# Fitting an antibody to the helical face of NspV

On the type II restriction enzyme NspV from Nostoc, helices and loops form a patch of leucine, proline and aromatic side chains, bordered by charged ones. Our binder, an antibody Fv, covers this surface. None of these designs has been made or tested, so all structures and binding effects are predictions.

The target sequence: TILTIEALRTEAAIFSAAESIHPEPLLYGVTDGKAVGTYIEQKFRLYLKEHYEFVQGNSASGIDFPGLLVDVKVTSIRQPQSSCPFKSARQKIFGLGYSLLIFVYDKIDNSTNRTATLNILHTIYVSAERTADFQMTRGIRNILANEGNKDDLIAFMSDRNLPVDEIEAGNVADEILRNPPMQGFLTISNALQWRLQYGRVIERAGQEDGILTVYRNNP

The starting antibody: VH: QVQLVESGGGVVQPGRSLRLSCTASGFTFSDYAMHWVRQAPAKGLEWVAVIWYDGSNKYYADSVKGRFTFSRDNSQDTLYLQLNSLRPEDTAVYYCARHPLYTGSKYGAFDIWGQGTMVTVSS VL: AIRMTQSPSSFSASTGDRVTITCRASQDISSYVAWYQQKSGKAPKFLIYAASTLQSGVPSRFSGSGSGTDFTLTINSLQSEDFATYYCQQYYSTPYTFGQGTRVEIT

Backbone model:
Amino acid sequence: TILTIEALRTEAAIFSAAESIHPEPLLYGVTDGKAVGTYIEQKFRLYLKEHYEFVQGNSASGIDFPGLLVDVKVTSIRQPQSSCPFKSARQKIFGLGYSLLIFVYDKIDNSTNRTATLNILHTIYVSAERTADFQMTRGIRNILANEGNKDDLIAFMSDRNLPVDEIEAGNVADEILRNPPMQGFLTISNALQWRLQYGRVIERAGQEDGILTVYRNNP
Amino acid sequence: QVQLVESGGGVVQPGRSLRLSCTASGFTFSDYAMHWVRQAPAKGLEWVAVIWYDGSNKYYADSVKGRFTFSRDNSQDTLYLQLNSLRPEDTAVYYCARHPLYTGSKYGAFDIWGQGTMVTVSS
Amino acid sequence: AIRMTQSPSSFSASTGDRVTITCRASQDISSYVAWYQQKSGKAPKFLIYAASTLQSGVPSRFSGSGSGTDFTLTINSLQSEDFATYYCQQYYSTPYTFGQGTRVEIT
Repeated sequence: TILTIEALRTEAAIFSAAESIHPEPLLYGVTDGKAVGTYIEQKFRLYLKEHYEFVQGNSASGIDFPGLLVDVKVTSIRQPQSSCPFKSARQKIFGLGYSLLIFVYDKIDNSTNRTATLNILHTIYVSAERTADFQMTRGIRNILANEGNKDDLIAFMSDRNLPVDEIEAGNVADEILRNPPMQGFLTISNALQWRLQYGRVIERAGQEDGILTVYRNNP
Repeated sequence: QVQLVESGGGVVQPGRSLRLSCTASGFTFSDYAMHWVRQAPAKGLEWVAVIWYDGSNKYYADSVKGRFTFSRDNSQDTLYLQLNSLRPEDTAVYYCARHPLYTGSKYGAFDIWGQGTMVTVSS
Repeated sequence: AIRMTQSPSSFSASTGDRVTITCRASQDISSYVAWYQQKSGKAPKFLIYAASTLQSGVPSRFSGSGSGTDFTLTINSLQSEDFATYYCQQYYSTPYTFGQGTRVEIT
């Protein structure tokens, strides 16, 4: 069966429920969030491979499902963030260029039994256009709502230290006027890589178009 | 066909070292965690070590911890087990075994085994 | 480490017999038990996982049961190819551990 985004979301919910209750002895004592994330991403991909056909991600492609333009993120509820490669300053305004499927876990080690569980508290699908920065897109949308012009947009990008030169800023401002961005819901910090923070999408899942609750484990 | 083939066994004196290899074929090697399991002559099975699919984490049985080092080369579909400071009680057939990475109840069982390689530690 | 204790250590049987092998864990391990068959000079062969689920290609005369601490492998009508040593294995926590084995011999 050819994998679709609808099937991906359905299977992610089933996977989240199963993973939340089965023991993970190989994760006992693992404190590196990147290691936990990569481990679960691999399990999910193999879970899907049993019944679905899809173009698989690899280390070179940079995203897990390149045929669907979806990347999987696995993060702890205690500090729900990850990083991704910087490709363009435009990503803070228009989005990452792909959708996100986010598994948010609380890892519980049991020292008596020497095993662990990954309690998946939230699984969230964020459509590509919602992956832009919240504050950047809010500011831009306010300027447009108040009939601001190209110079207003350039000034705003400069005030917020968007890493663009003068020519690039002008081009981005022209693009904003032609194709106003949607409100983004990530927090994206400037660094050597983008630091993506997921607190807002966790809070707003199911309440915003393009930020879908795929799974929730209600205690 | 799915296959695991061990090599590198032999007869060595106590305190010496050996390096075992396991070559995989017929499946995507980098998808799987892998194990070593040993069996002393006329004895039962003893788990030795596990390595994650990407080599990033490893766990060892207490009997070998600090003496054995597990590694993998995913570009050559090969596992390595470095056996240092060998003791007579390390004498065994050493098997490599595949750990399926499916979610659910199959996870942690060993679905494919090699034929084994014999290590004998004696004076 | 979780200790797995098999009984009996050996068992003499004829073709057609029903054979029962038990395995006891030193603590509750839910259903995370696998069973393996090993013929002399060969690698173990995977039979059962999750205490009761047959691996693909395993004859239906094999069955498993149990949960918690007590587990059973049953061969309902023993065939000539079933004479071997059988091992249980827990995969609930590391270190993974095996039972000491049960040798099923021809009478």

Numbering runs sequentially along each chain. Antibody residues are marked heavy or light, and unmarked residues belong to NspV. Each variant is compared with its parent, the best design so far.

## Heavy CDR3 beside Leu46

Heavy Leu101 rests against Leu46, while heavy Thr103 grazes His22. Would heavy Leu101Tyr with heavy Thr103Ser bind less well than the parent? Yes, slightly less well in the prediction, so the parent stays. The tyrosine still meets Leu46 and the serine has no steady partner, suggesting that the larger ring adds little.

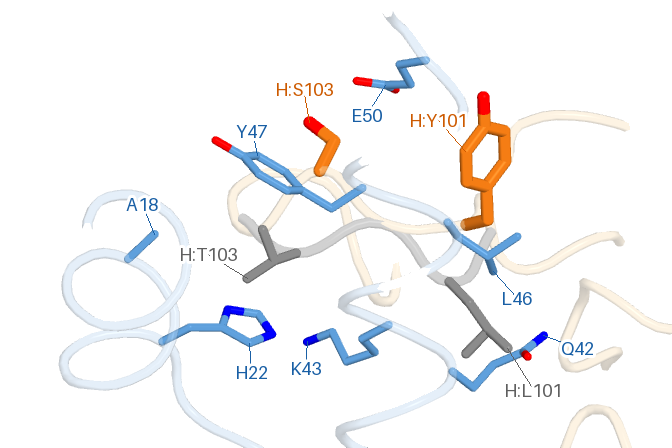
Heavy Leu101Tyr and Thr103Ser near NspV's Leu46 and His22, with old side chains gray, new ones orange and target residues blue. These views use one predicted model apiece and draw its polar contacts as dashes; the text follows the consensus of the predictions, so the two can differ.

Heavy Tyr102 only brushes Lys43. Does heavy Tyr102Phe, again with heavy Thr103Ser, enhance binding? No, predicted binding is essentially unaltered, and neither mutation is kept. The phenylalanine lies against Leu46 and Glu50, and heavy Tyr107 reaches Pro25, but these contacts bring no evident benefit.

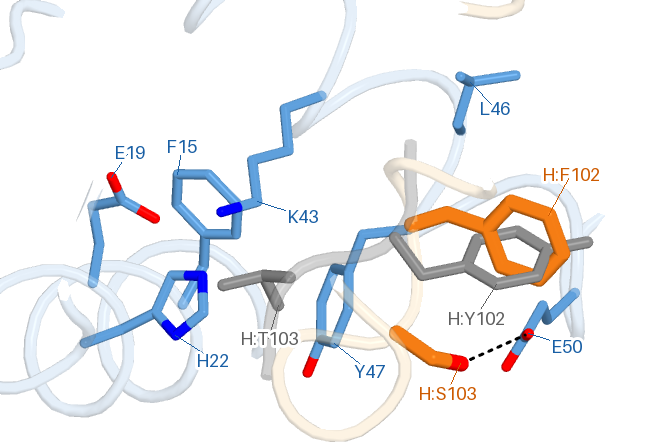
Heavy Tyr102Phe and Thr103Ser beside NspV's His22, Lys43, Leu46 and Glu50.

## Heavy CDR2 around Val30

Heavy Trp52 nestles among Leu27, Val30, Ala35 and Tyr39. Is heavy Trp52Phe with heavy Thr103Ser affinity-enhancing, affinity-reducing or neutral? It is predicted to be strongly affinity-reducing and is dropped. No reliable bound arrangement emerges. Since the serine appears in both milder results above, the likelier cause is a ring too small to span this hydrophobic patch.

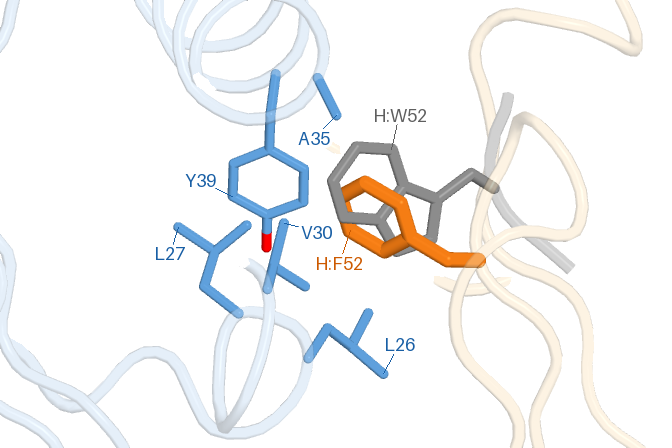
Heavy Trp52Phe among Leu26, Leu27, Val30, Ala35 and Tyr39.

Heavy Asn57 just reaches Val30. With heavy Asn57Tyr and heavy Thr103Ser, would the complex be more or less stable? Slightly more stable, as modelled, and both mutations enter the parent. The tyrosine leans on Val30, perhaps covering it better, while the serine stays unengaged. Elsewhere, the backbone of heavy Ser30 gains a hydrogen bond to Gln42.

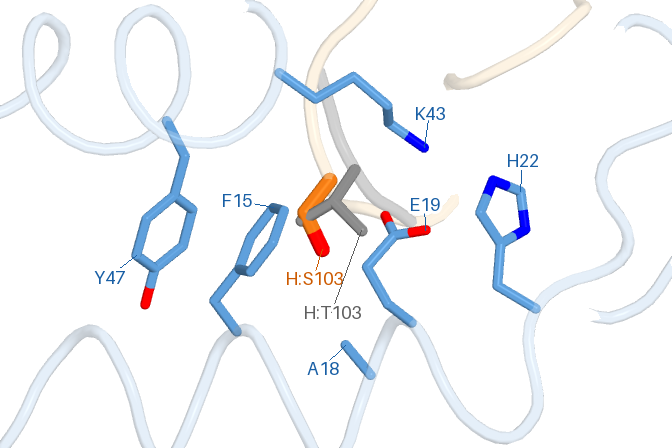
Heavy Thr103Ser near Phe15, Ala18, His22 and Tyr47.

Next to that tyrosine, heavy Ser56 makes no lasting contact. Would heavy Ser56Asp with heavy Tyr57Asn bind less well than the parent? Yes, far less well by prediction, and the variant is discarded. There is no trustworthy pose to inspect, though repulsion between the new aspartate and nearby Asp32 is plausible.

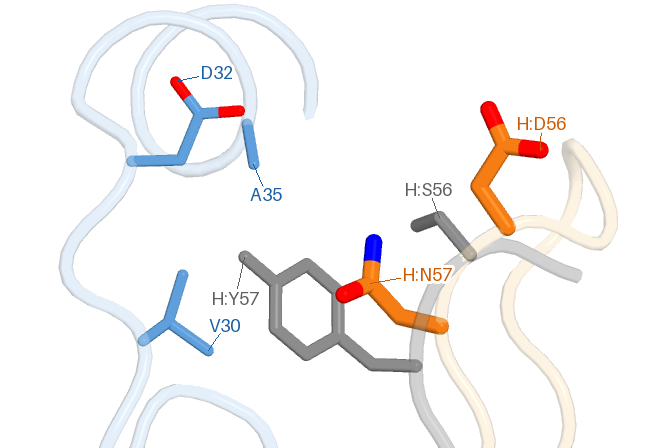
Heavy Ser56Asp and Tyr57Asn near NspV's Val30, Asp32 and Ala35.

Heavy Ser105, over in CDR3, also lacks a partner. Does heavy Ser105Tyr with heavy Tyr57Asn enhance binding? No, computed binding is about the same, and the parent stands. The asparagine skims Leu26 and Val30, and the new tyrosine finds no steady contact. With asparagine tolerated here, suspicion for the previous loss falls on heavy Asp56.

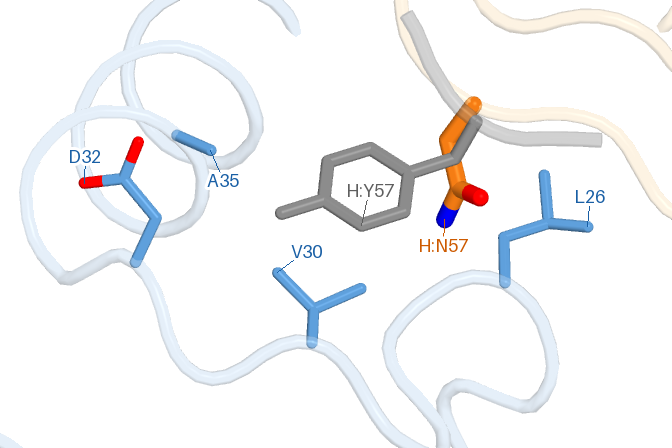
Heavy Tyr57Asn beside Leu26, Val30, Asp32 and Ala35.

The parent still has heavy Tyr57 against Val30. Does heavy Tyr57Ile alone count as enhancing, reducing or neutral for affinity? The prediction is neutral, so tyrosine remains. Isoleucine also covers Val30, although heavy Trp52 loses touch with it. An aromatic ring seems unnecessary at heavy 57.

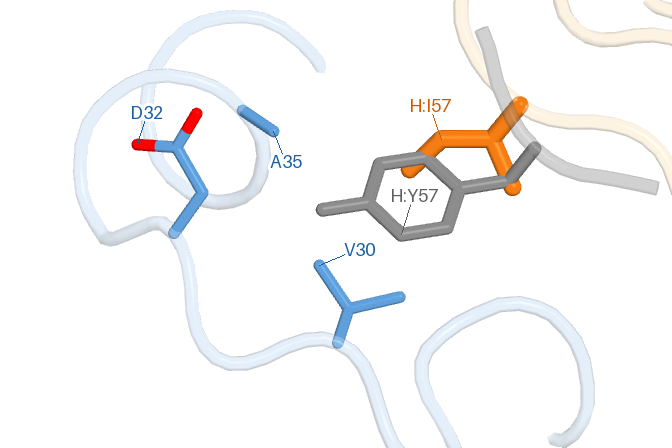
Heavy Tyr57Ile near Val30, Asp32 and Ala35.

If heavy Tyr57Thr went in instead, would the complex be more or less stable? It is predicted to be less stable, and the mutation is left behind. Threonine hardly reaches Val30. Lost hydrophobic contact may contribute, but asparagine also makes little contact and is tolerated in one pairing, so that explanation is incomplete.

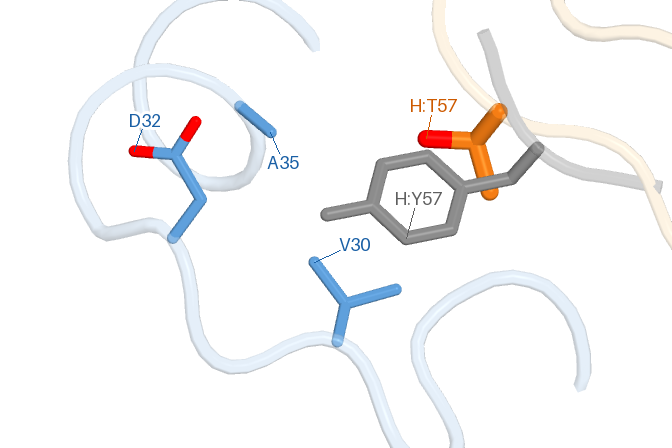
Heavy Tyr57Thr near Val30, Asp32 and Ala35.

## Both chains around Pro25 and Leu26

Heavy Ala33 grazes Leu26, and heavy Tyr57 covers Val30. Light Tyr96 rests on Pro25, light Tyr91 brushes it, and light Ser30 has no steady partner. Would a variant combining heavy Ala33Phe and Tyr57Ile with light Ser30Arg, Tyr91Trp and Tyr96Phe bind less well? No, it is predicted to bind far better, and it becomes the parent.

Heavy Phe33 now presses against Leu26 and Tyr39, and light Phe96 against Pro25 and Leu26. Light Arg30 hydrogen-bonds to the Ile21 backbone, while heavy Leu101 settles against Gln42, Lys43 and Leu46. Heavy Ile57 and light Trp91 touch much what their predecessors do. Better burial of Leu26 is a plausible reason, but no single mutation can take the credit.

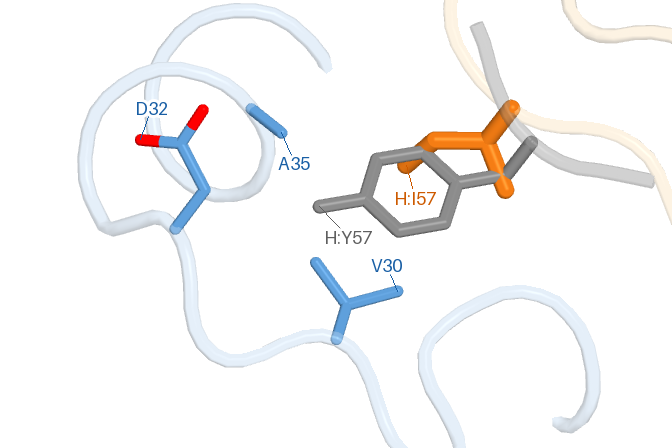
Heavy Tyr57Ile with Val30, Asp32 and Ala35.

## Heavy CDR3 near Phe15 and Tyr47

Heavy Ser103 has no consistent contact, and light Trp91 skims Pro25. Does heavy Ser103Leu with light Trp91Tyr enhance binding? No, predicted binding barely moves, and neither is retained. Leucine reaches Phe15, Ala18 and Tyr47, while the tyrosine still only skims Pro25. The contacts do not explain the lack of gain.

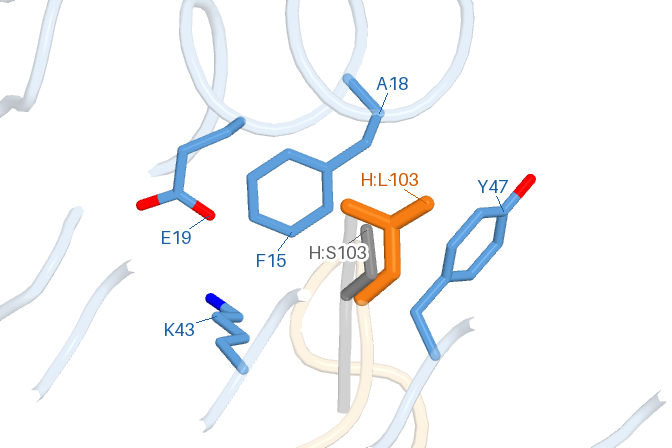
Heavy Ser103Leu beside Phe15, Ala18 and Tyr47.

Light Ala50, like heavy Ser103, is unengaged, whereas light Thr94 hydrogen-bonds through its backbone to Arg114. Would heavy Ser103Met with light Ala50Tyr and Thr94Val make the complex more or less stable? More stable, by prediction, and all three are carried forward.

Methionine lies against Phe15, Ala18 and Tyr47. Light Tyr50 has no steady contact, and light Val94 trades the hydrogen bond for glancing contact with Pro25, Leu26 and Arg114. Flexible methionine may fit the patch better than branched leucine, but the light-chain mutations could also be responsible.

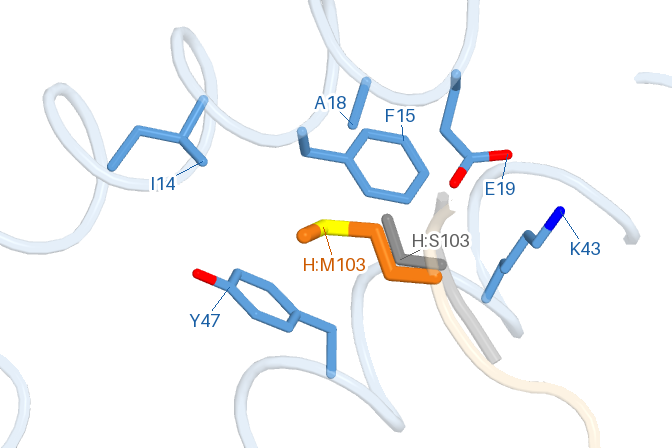
Heavy Ser103Met beside Ile14, Phe15, Ala18 and Tyr47.

## The polar rim

Heavy Tyr59 rests on Leu26 and hydrogen-bonds to the backbones of Leu26 and Tyr28, while light Ser93 touches Arg114. Is heavy Tyr59Ile with light Ser93Tyr affinity-enhancing, affinity-reducing or neutral? It reduces computed affinity and is set aside. Light Tyr93 meets Asn113 and Arg114, but heavy Ile59 scarcely reaches Leu26. Its side chain cannot form hydrogen bonds, which may explain the loss.

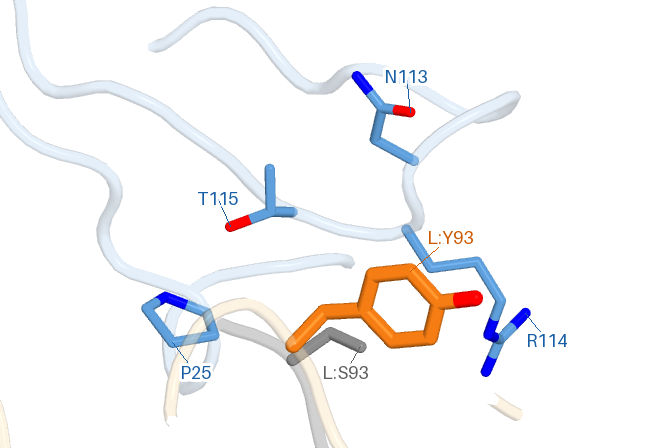
Light Ser93Tyr near Pro25, Asn113, Arg114 and Thr115.

Heavy Asp31 forms salt bridges with Arg45 and Lys49, the heavy Gly104 backbone hydrogen-bonds to Glu19, and light Phe96 covers Pro25 and Leu26. Would heavy Asp31Ser and Gly104His with light Phe96Ile bind less well? Yes, predicted binding weakens, so the parent is unchanged.

The serine hydrogen-bonds to Gln42, and the histidine to Glu19 while also touching Phe15, Ala18, His22 and Lys43. However, the salt bridges vanish and light Ile96 has no steady contact. Those losses probably outweigh the gains, though their shares cannot be separated.

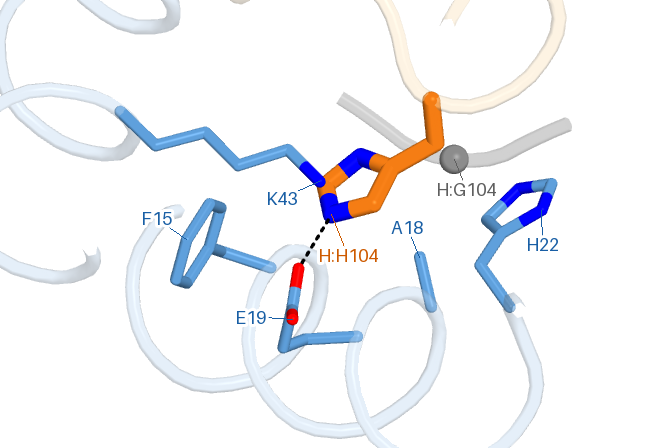
Heavy Gly104His among Phe15, Ala18, Glu19, His22 and Lys43.

Heavy Tyr102 brushes Lys43, heavy Ser105 has no partner, and light Trp91 grazes Pro25. Do heavy Tyr102Arg and Ser105Pro with light Trp91Tyr enhance binding? No, modelled binding is about the same, and the parent is kept. Arginine forms a salt bridge with Glu50, proline meets His22, and tyrosine grazes Pro25. The new charge pair may only repay the cost of displacing water.

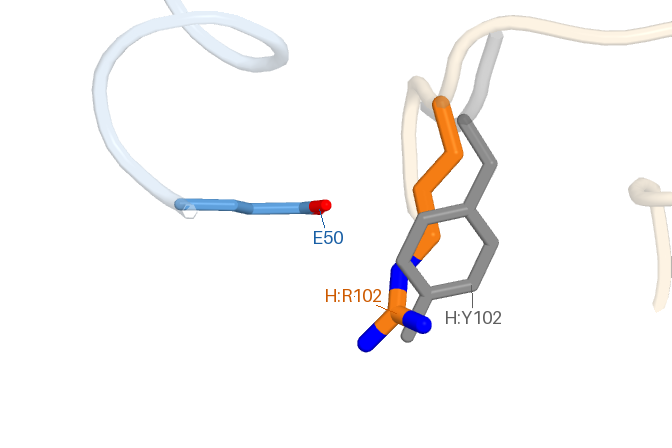
Heavy Tyr102Arg beside Glu50.

## The whole interface

The best design is predicted to bind far better than the start, with a confidently modelled interface. It carries heavy Ala33Phe, Asn57Ile and Thr103Met, plus light Ser30Arg, Ala50Tyr, Tyr91Trp, Thr94Val and Tyr96Phe.

Its sequence: VH: QVQLVESGGGVVQPGRSLRLSCTASGFTFSDYFMHWVRQAPAKGLEWVAVIWYDGSIKYYADSVKGRFTFSRDNSQDTLYLQLNSLRPEDTAVYYCARHPLYMGSKYGAFDIWGQGTMVTVSS VL: AIRMTQSPSSFSASTGDRVTITCRASQDIRSYVAWYQQKSGKAPKFLIYYASTLQSGVPSRFSGSGSGTDFTLTINSLQSEDFATYYCQQWYSVPFTFGQGTRVEIT

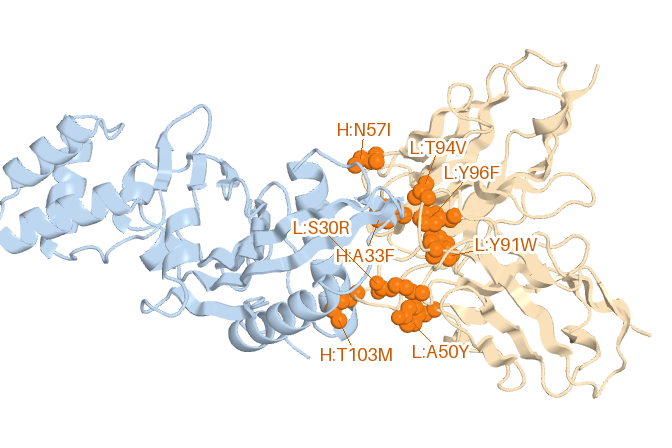
The final complex, with NspV pale blue, the antibody pale orange and side chains that differ from the start as orange spheres.

The predictions favor aromatic cover over Pro25, Leu26, Leu27 and Tyr39: tryptophan at heavy 52 and phenylalanines at heavy 33 and light 96. Around this core they favor isoleucine or tyrosine at heavy 57, leucine at heavy 101 and methionine at heavy 103. Heavy Tyr59 supplies hydrogen bonds to the target backbone, and heavy Asp31 pairs with Arg45 and Lys49. Heavy Tyr53 and light Tyr92 also combine packing with hydrogen bonds, though neither is varied.

Most of this evidence comes from grouped mutations. With that caution, the predictions argue against shrinking heavy Trp52, placing aspartate at heavy 56 or threonine at heavy 57, removing the charge at heavy 31, or replacing the rings at heavy 59 and light 96 with isoleucine. Extra contacts from heavy 102 and 105 bring little predicted gain, so the core and its polar anchors come first.